User: The target is an AAA family ATPase from Actinomycetes: MLDPRWPARAVLEQAGGGAHGLLDAAALRTPVGRLSEGQRRRLDLAVTLAARPTTLLLDEPTNHLSARLVDELTAMVRDTSAAVVVATHDRQLLRDLADWPRLELGTAG
The starting binder is a nanobody: QVQLQESGGGLVEAGGSLRLSCLGSGLTFLLSQTGWFRQAPGKEREFVASINRRGTITNYADSVKGRFTISRDNAKNTVYLQMSSLKPEDTAVYYCAGLLYLGSTVWGQGTQVTVSS

Here is the predicted structure of the unmutated complex.
């Protein structure tokens, strides 16, 4: 578990420095323990992407994101070398990823 | 294992300066985000400043920005906190901390800084 005392930026920098665009400047200065649930989910995603996984499962990743943050997420998802599986009901994300194969199976943990 | 040893604390008059040092050991110290936290009497431990492993990116709490400077000398395995324009509210025990891979933290034992008015 991440130590809640460090600001989110320090955690991202330790993880490899990617994906800062998922959090705004105020959130990046905020200790992890004081982040909202949505900000914490975005931090966890950014840390995961910095680790460069072989396979990445994203469960409803656009919930409560601003349009700019959805654009940032989409760009990062398209640029990663990981195999990415997105589980979502977000119509905009489904349109943005319309060129991806669709799976109806619940294989992600 | 990473072990951290702070030094440089003491008593200083308001408006004065003090430099804290954190000597680290172990290979992972050179790969770690390193920082300073402080705890004043009756308060929770709070973030002060941090620096990435290369020394190229720093973060500061708003309360110290412009007055404190964090730096590191990796050849000496040391991280510094230069404190300037000190105020009585900066009085606290200052802890060096290393943010390890996977998010755990190693703490030093702390050094007392007391700023008299």
């Amino acid at each position: 578990m991440l130590d809640p005392r460090w600001p989110a930026r320090a955690v991202l920098e330790q993880a490899g420095g990617g994906a800062h665009g998922l959090l705004d400047a105020a959130a990046l200065r905020t200790p992890v323990g004081r982040l909202s649930e949505g900000q914490r989910r975005r931090l966890d995603l950014a840390v995961t992407l910095a680790a460069r996984p072989t396979t990445l499962l994203l469960d409803e990743p656009t919930n409560h994101l601003s349009a700019r943050l959805v654009d940032e997420l989409t760009a990062m998802v398209r640029d990663t070398s990981a195999a990415v599986v997105v589980a979502t009901h977000d119509r905009q994300l489904l349109r943005d990823l319309a060129d991806w194969p669709r799976l109806e199976l619940g294989t992600a943990g | 294992q990473v072990q951290l040893q702070e030094s440089g604390g003491g008593l200083v008059e308001a408006g004065g300066s003090l430099r804290l040092s954190c000597l680290g050991s172990g290979l992972t110290f050179l790969l770690s985000q390193t920082g300073w936290f402080r705890q004043a009497p009756g308060k929770e431990r709070e973030f002060v400043a941090s620096i990435n492993r290369r020394g190229t990116i720093t973060n500061y709490a708003d309360s110290v920005k412009g007055r404190f400077t964090i730096s590191r000398d990796n050849a000496k395995n040391t991280v510094y906190l230069q404190m300037s324009s000190l105020k009585p509210e900066d009085t606290a025990v200052y802890y060096c901390a290393g943010l390890l891979y996977l998010g755990s933290t190693v703490w030093g034992q702390g050094t007392q800084v007391t700023v008299s008015s």
Where do they meet?

Advisor: The nanobody covers the target's N-terminal loop, around Trp6, and the following helix, from Arg9 to Gln14. All three CDR loops and some framework residues take part. Numbering runs sequentially along each chain, without an antibody scheme. The structures and binding effects are computed predictions, so experiments could tell a different story.

User: What does changing the binder's threonine 105 to proline do?

Advisor: It is predicted to diminish binding. Thr105, in CDR3, hydrogen-bonds to target Asp3 and Trp6 and rests against the latter. Proline lacks both a hydroxyl and a backbone NH, which may matter, though the variant cannot be placed reliably.

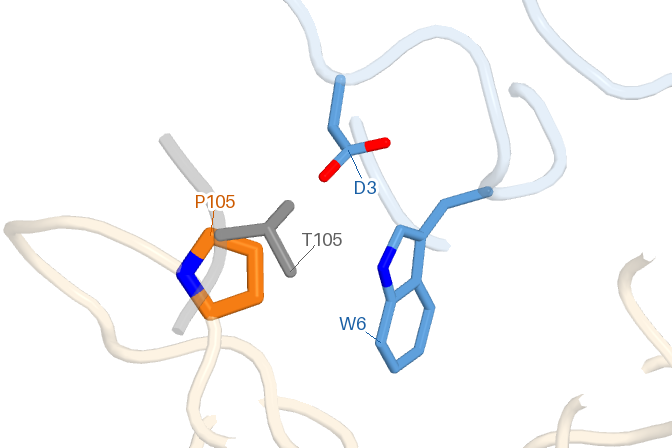
Threonine 105 to proline beside target Asp3 and Trp6, with the old side chain gray, the new orange and target residues blue. Throughout, dashed lines are the polar contacts of just the one model drawn; the text goes by what most predictions agree on, which may be fewer bonds.

User: And glutamine 33 to glutamate?

Advisor: This design is predicted to bind better and becomes the running best. In CDR1, Glu33 still touches target Trp6, Ala10 and Gln14, but loses glutamine's hydrogen bond to target Glu13. Binder Asn52 bonds to Glu13 instead, perhaps a more favorable arrangement.

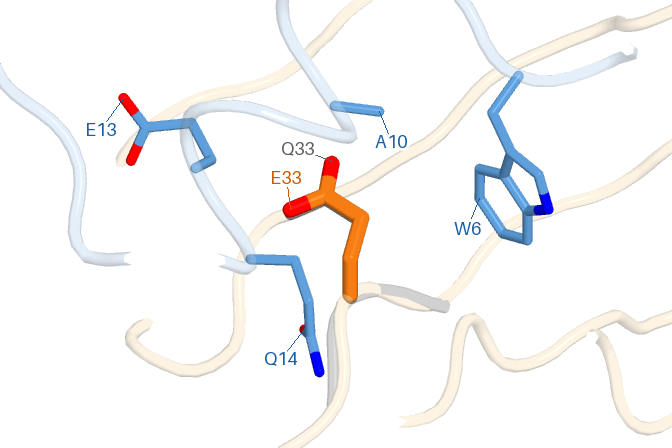
Glutamine 33 to glutamate, with target Trp6, Ala10, Glu13 and Gln14.

User: What about serine 32 to glycine with glutamate 33 to aspartate?

Advisor: The pair is predicted to bind far worse. Ser32 only grazes target Gln14, while Glu33 lies against it and bonds to it through the backbone. The variant has no dependable placement. Shorter aspartate might fit poorly, but neither edit is isolated.

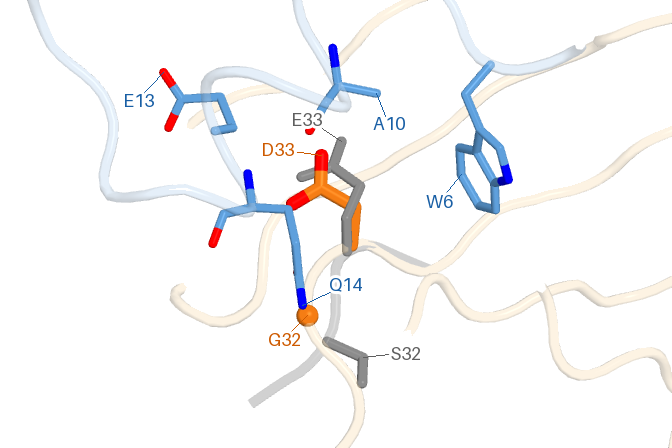
Serine 32 to glycine and glutamate 33 to aspartate, overlaid on the earlier pose near target Ala10 and Gln14.

User: Leucine 31 to proline, arginine 53 to lysine, asparagine 59 to arginine and leucine 99 to proline?

Advisor: Together they are predicted to diminish binding greatly. In the running best, Asn59 bonds to target Arg9, and Leu99 touches target Trp6 and Val11 while its backbone bonds to Gln14. The new contacts are uncertain, though two prolines could distort the loops.

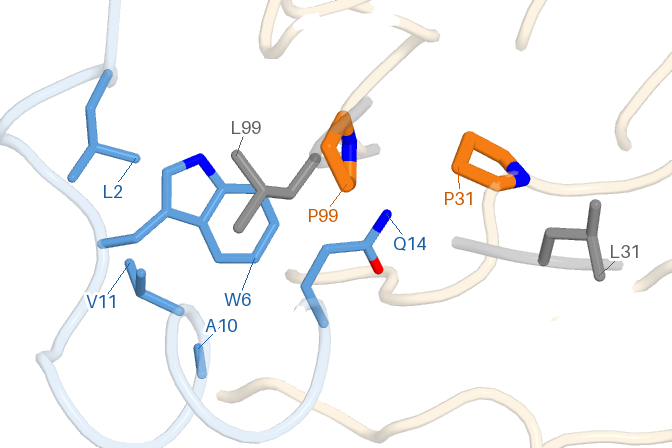
Leucines 31 and 99 to proline, overlaid on the earlier pose near target Trp6, Val11 and Gln14.

User: How about asparagine 59 to isoleucine with glycine 103 to phenylalanine?

Advisor: These edits are predicted to boost binding, and both are kept. In CDR2, Ile59 trades a hydrogen bond to target Arg9 for packing across Arg9 and Ala10. In CDR3, Gly103 offers only a backbone bond to target Asp3. Phe103 bonds to target Leu2's backbone instead, and its ring settles among Leu2, Val11, Gln14, Ala15 and Val47. Burying nonpolar surface plausibly helps at either position.

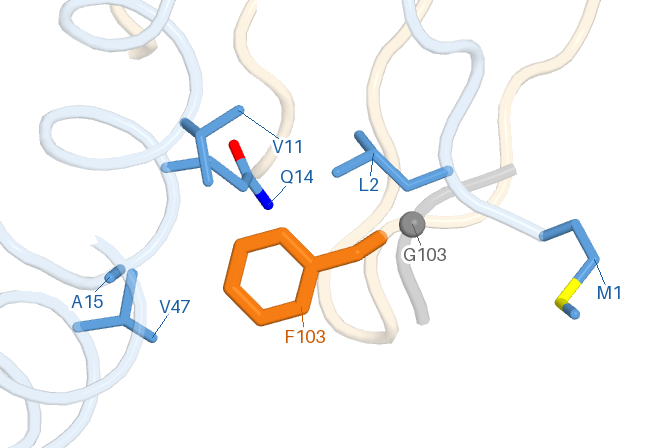
Glycine 103 to phenylalanine among target Leu2, Val11, Ala15 and Val47.

User: What happens with phenylalanine 29 to serine?

Advisor: The design is predicted to bind far worse. Neither CDR1 residue touches the target steadily, so the effect seems indirect. Binder Leu31 and Glu33 lose their backbone bonds to target Gln14 while binder Ser32 gains a bond to it, suggesting a shifted loop.

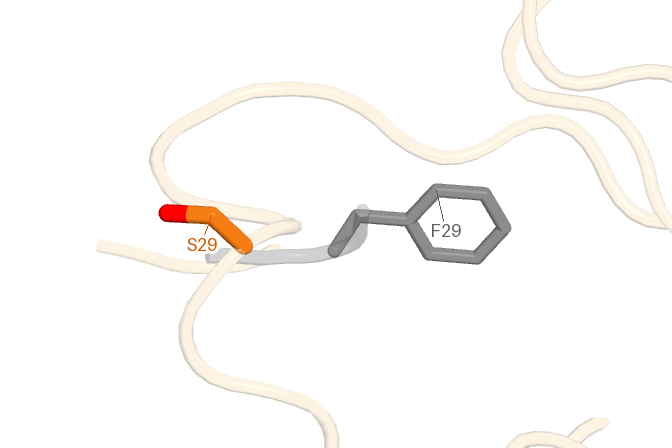
Phenylalanine 29 to serine, with the old binder overlaid on the new pose and no target residue nearby.

User: And serine 32 to arginine?

Advisor: It is predicted to bind worse. Arg32 packs against target Gln14 and bonds to it through the backbone, where serine hardly reaches. However, binder Leu31 and Asn52 lose hydrogen bonds, and binder Leu99 leaves target Val11. The bulkier residue may unsettle its neighbors.

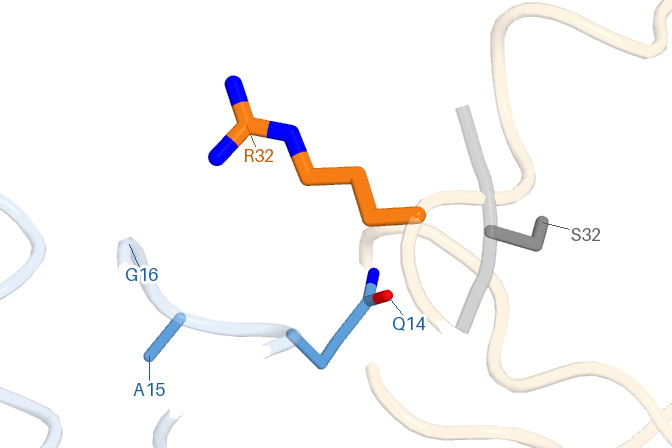
Serine 32 to arginine beside target Gln14, Ala15 and Gly16.

User: Arginine 53 to leucine, alanine 97 to glycine, leucine 100 to phenylalanine and tyrosine 101 to valine?

Advisor: This combination is predicted to diminish binding sharply. Binder positions 53 and 100 lose hydrogen bonds to target Gln14, as do Leu31 and Glu33, although Val101 gains one. Gly97 also gives up most of alanine's contact with target Trp6. Any of these losses could contribute.

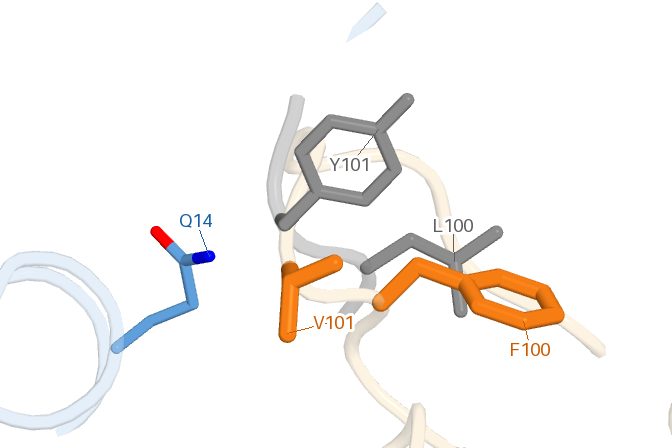
Leucine 100 to phenylalanine and tyrosine 101 to valine around target Gln14.

User: What does arginine 53 to methionine do?

Advisor: The edit is predicted to diminish binding. Arg53, in CDR2, hydrogen-bonds to the backbone of target Gln14. Methionine's side chain cannot donate that bond and makes no lasting contact, which probably contributes. Binder Thr105 and Trp107 also lose touch with target Asp3.

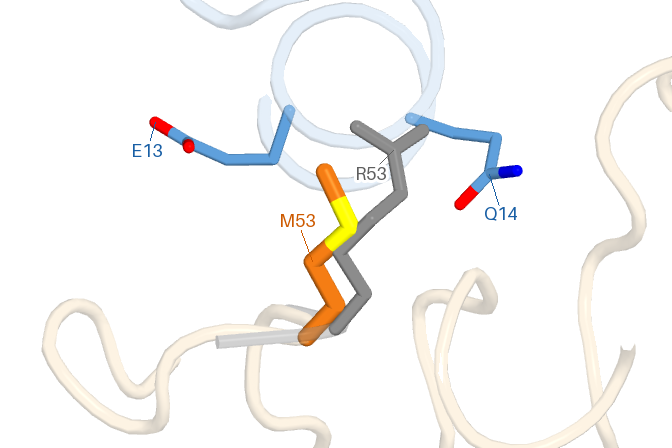
Arginine 53 to methionine near target Glu13 and Gln14.

User: Glycine 35 to tyrosine, leucine 100 to glycine, tyrosine 101 to asparagine and phenylalanine 103 to glutamine?

Advisor: That design is predicted to bind much worse, and its position on the target is unclear. Polar glutamine replaces the ring covering target Leu2, Val11 and Val47, while tyrosine adds bulk where Gly35 skims target Trp6. Lost packing and crowding are both possible causes.

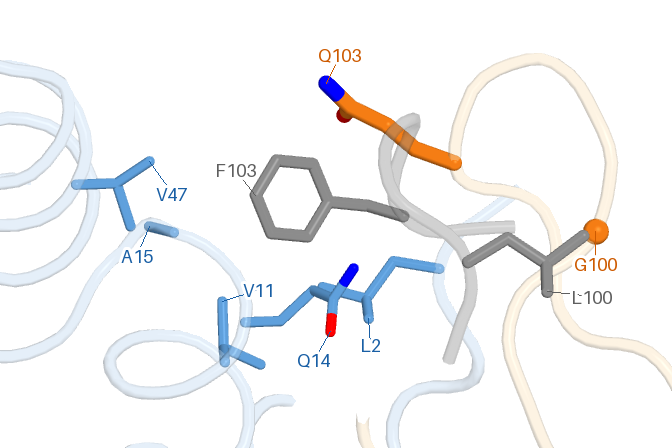
Phenylalanine 103 to glutamine and leucine 100 to glycine, overlaid on the earlier pose near target Val11, Gln14 and Val47.

User: Phenylalanine 29 to serine, serine 32 to glycine, glycine 98 to alanine and leucine 102 to aspartate?

Advisor: This set is predicted to bind better and becomes the running best. The contacts don't explain why. Before and after, positions 32 and 98 only brush target Gln14 and Trp6, respectively, while 29 and 102 make no regular contact. Binder Leu31 and Asn52 even lose hydrogen bonds. Ser29 is unfavorable alone, so its effect apparently depends on the accompanying edits.

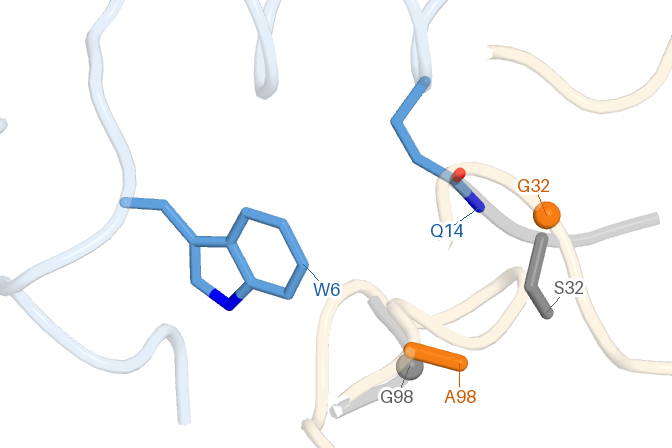
Serine 32 to glycine and glycine 98 to alanine, with target Trp6 and Gln14.

User: How does alanine 97 to phenylalanine fare?

Advisor: It is predicted to diminish binding severely. Ala97, at the base of CDR3, sets its methyl group against target Trp6. No reliable placement emerges with phenylalanine, whose ring probably takes space that the tryptophan needs.

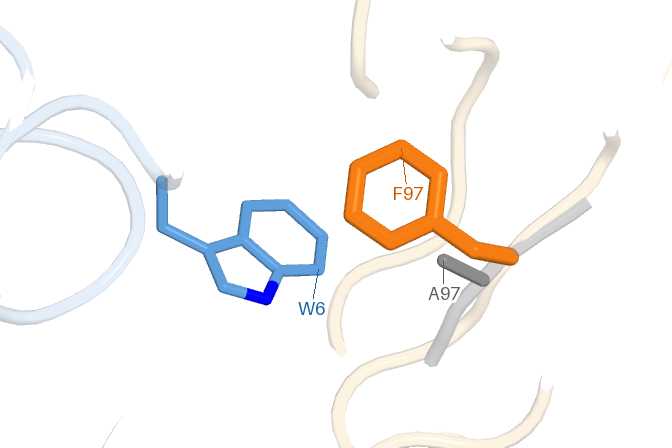
Alanine 97 to phenylalanine beside target Trp6.

User: And glutamate 33 to methionine with tyrosine 101 to valine?

Advisor: Predicted binding is about the same, so the running best stands. Met33 keeps the contact with target Ala10 and the backbone bond to Gln14, and also touches Glu13. Position 101 stays peripheral. A negative charge at binder position 33 therefore seems dispensable.

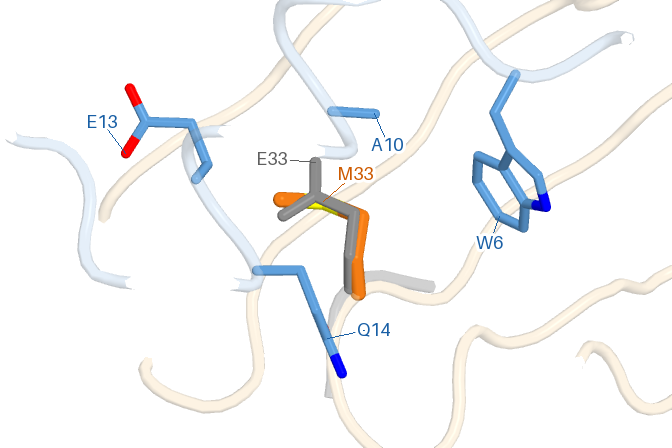
Glutamate 33 to methionine near target Ala10, Glu13 and Gln14.

User: What about leucine 99 to phenylalanine with phenylalanine 103 to tryptophan?

Advisor: The design is predicted to bind about equally well, and neither edit is kept. Phe99 adds contact with target Leu2 and Val11, and Trp103 with target Val47, but binder Leu100 loses its backbone bond to target Gln14. The gains and losses may cancel.

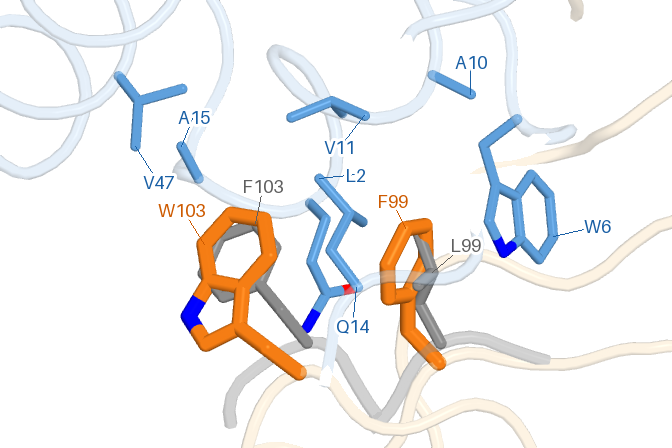
Leucine 99 to phenylalanine and phenylalanine 103 to tryptophan among target Leu2, Trp6, Val11 and Val47.

User: Glutamate 33 to proline, asparagine 52 to arginine, leucine 99 to isoleucine and leucine 100 to phenylalanine?

Advisor: With these, the nanobody is predicted to bind far worse. Arg52 reaches target Glu13, Ile99 adds target Ala10, and Phe100 keeps its backbone bond to target Gln14. Pro33 touches the helix but, lacking an NH, loses its own backbone bond to Gln14. That is one possible cause among several.

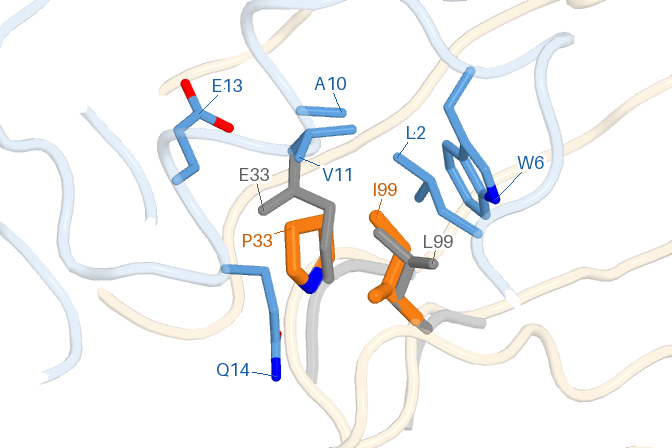
Leucine 99 to isoleucine and glutamate 33 to proline near target Trp6, Ala10, Glu13 and Gln14.

User: Glycine 35 to tyrosine, asparagine 52 to serine, isoleucine 59 to valine and leucine 99 to histidine?

Advisor: They are predicted to diminish binding greatly, leaving the new contacts unresolved. Histidine is more polar than Leu99, which lies against target Trp6, and valine shortens the side chain covering target Arg9 and Ala10. Tyrosine at 35 may crowd Trp6, though it never appears alone.

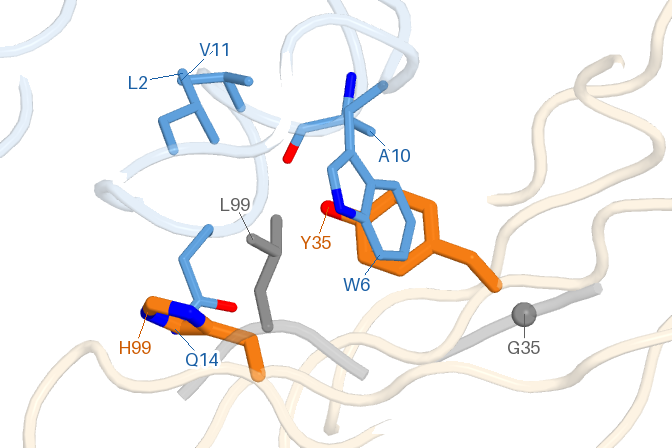
Leucine 99 to histidine and glycine 35 to tyrosine, overlaid on the earlier pose near target Trp6 and Gln14.

User: Which design is best overall?

Advisor: The one carrying Ser29, Gly32, Glu33, Ile59, Ala98, Asp102 and Phe103: QVQLQESGGGLVEAGGSLRLSCLGSGLTSLLGETGWFRQAPGKEREFVASINRRGTITIYADSVKGRFTISRDNAKNTVYLQMSSLKPEDTAVYYCAALLYDFSTVWGQGTQVTVSS

It is predicted to bind far better than the starting nanobody, with moderate confidence in the modelled interface.

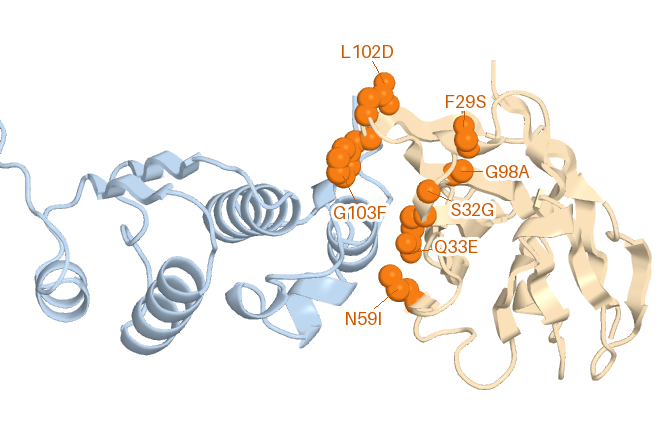
The final complex, with the target pale blue, the binder pale orange and side chains that differ from the start as orange spheres.

User: So what does this target want from a binder?

Advisor: The predictions favor a snug enclosure for target Trp6, formed by binder Phe37, Phe47, small Ala97, nonpolar Leu99 and hydrogen-bonding Thr105. Along the helix, they favor pairing an aromatic residue at 103, over target Val11 and Ala15, with isoleucine at 59, over target Arg9 and Ala10. They also favor arginine at 53 and backbone bonds from 33 and 100 to target Gln14.

They disfavor bulk at binder positions 32 and 97 and proline at 105. Tyrosine at 35 and other loop prolines look risky too, though only combined edits suggest it. Extra contact alone does not guarantee better predicted binding.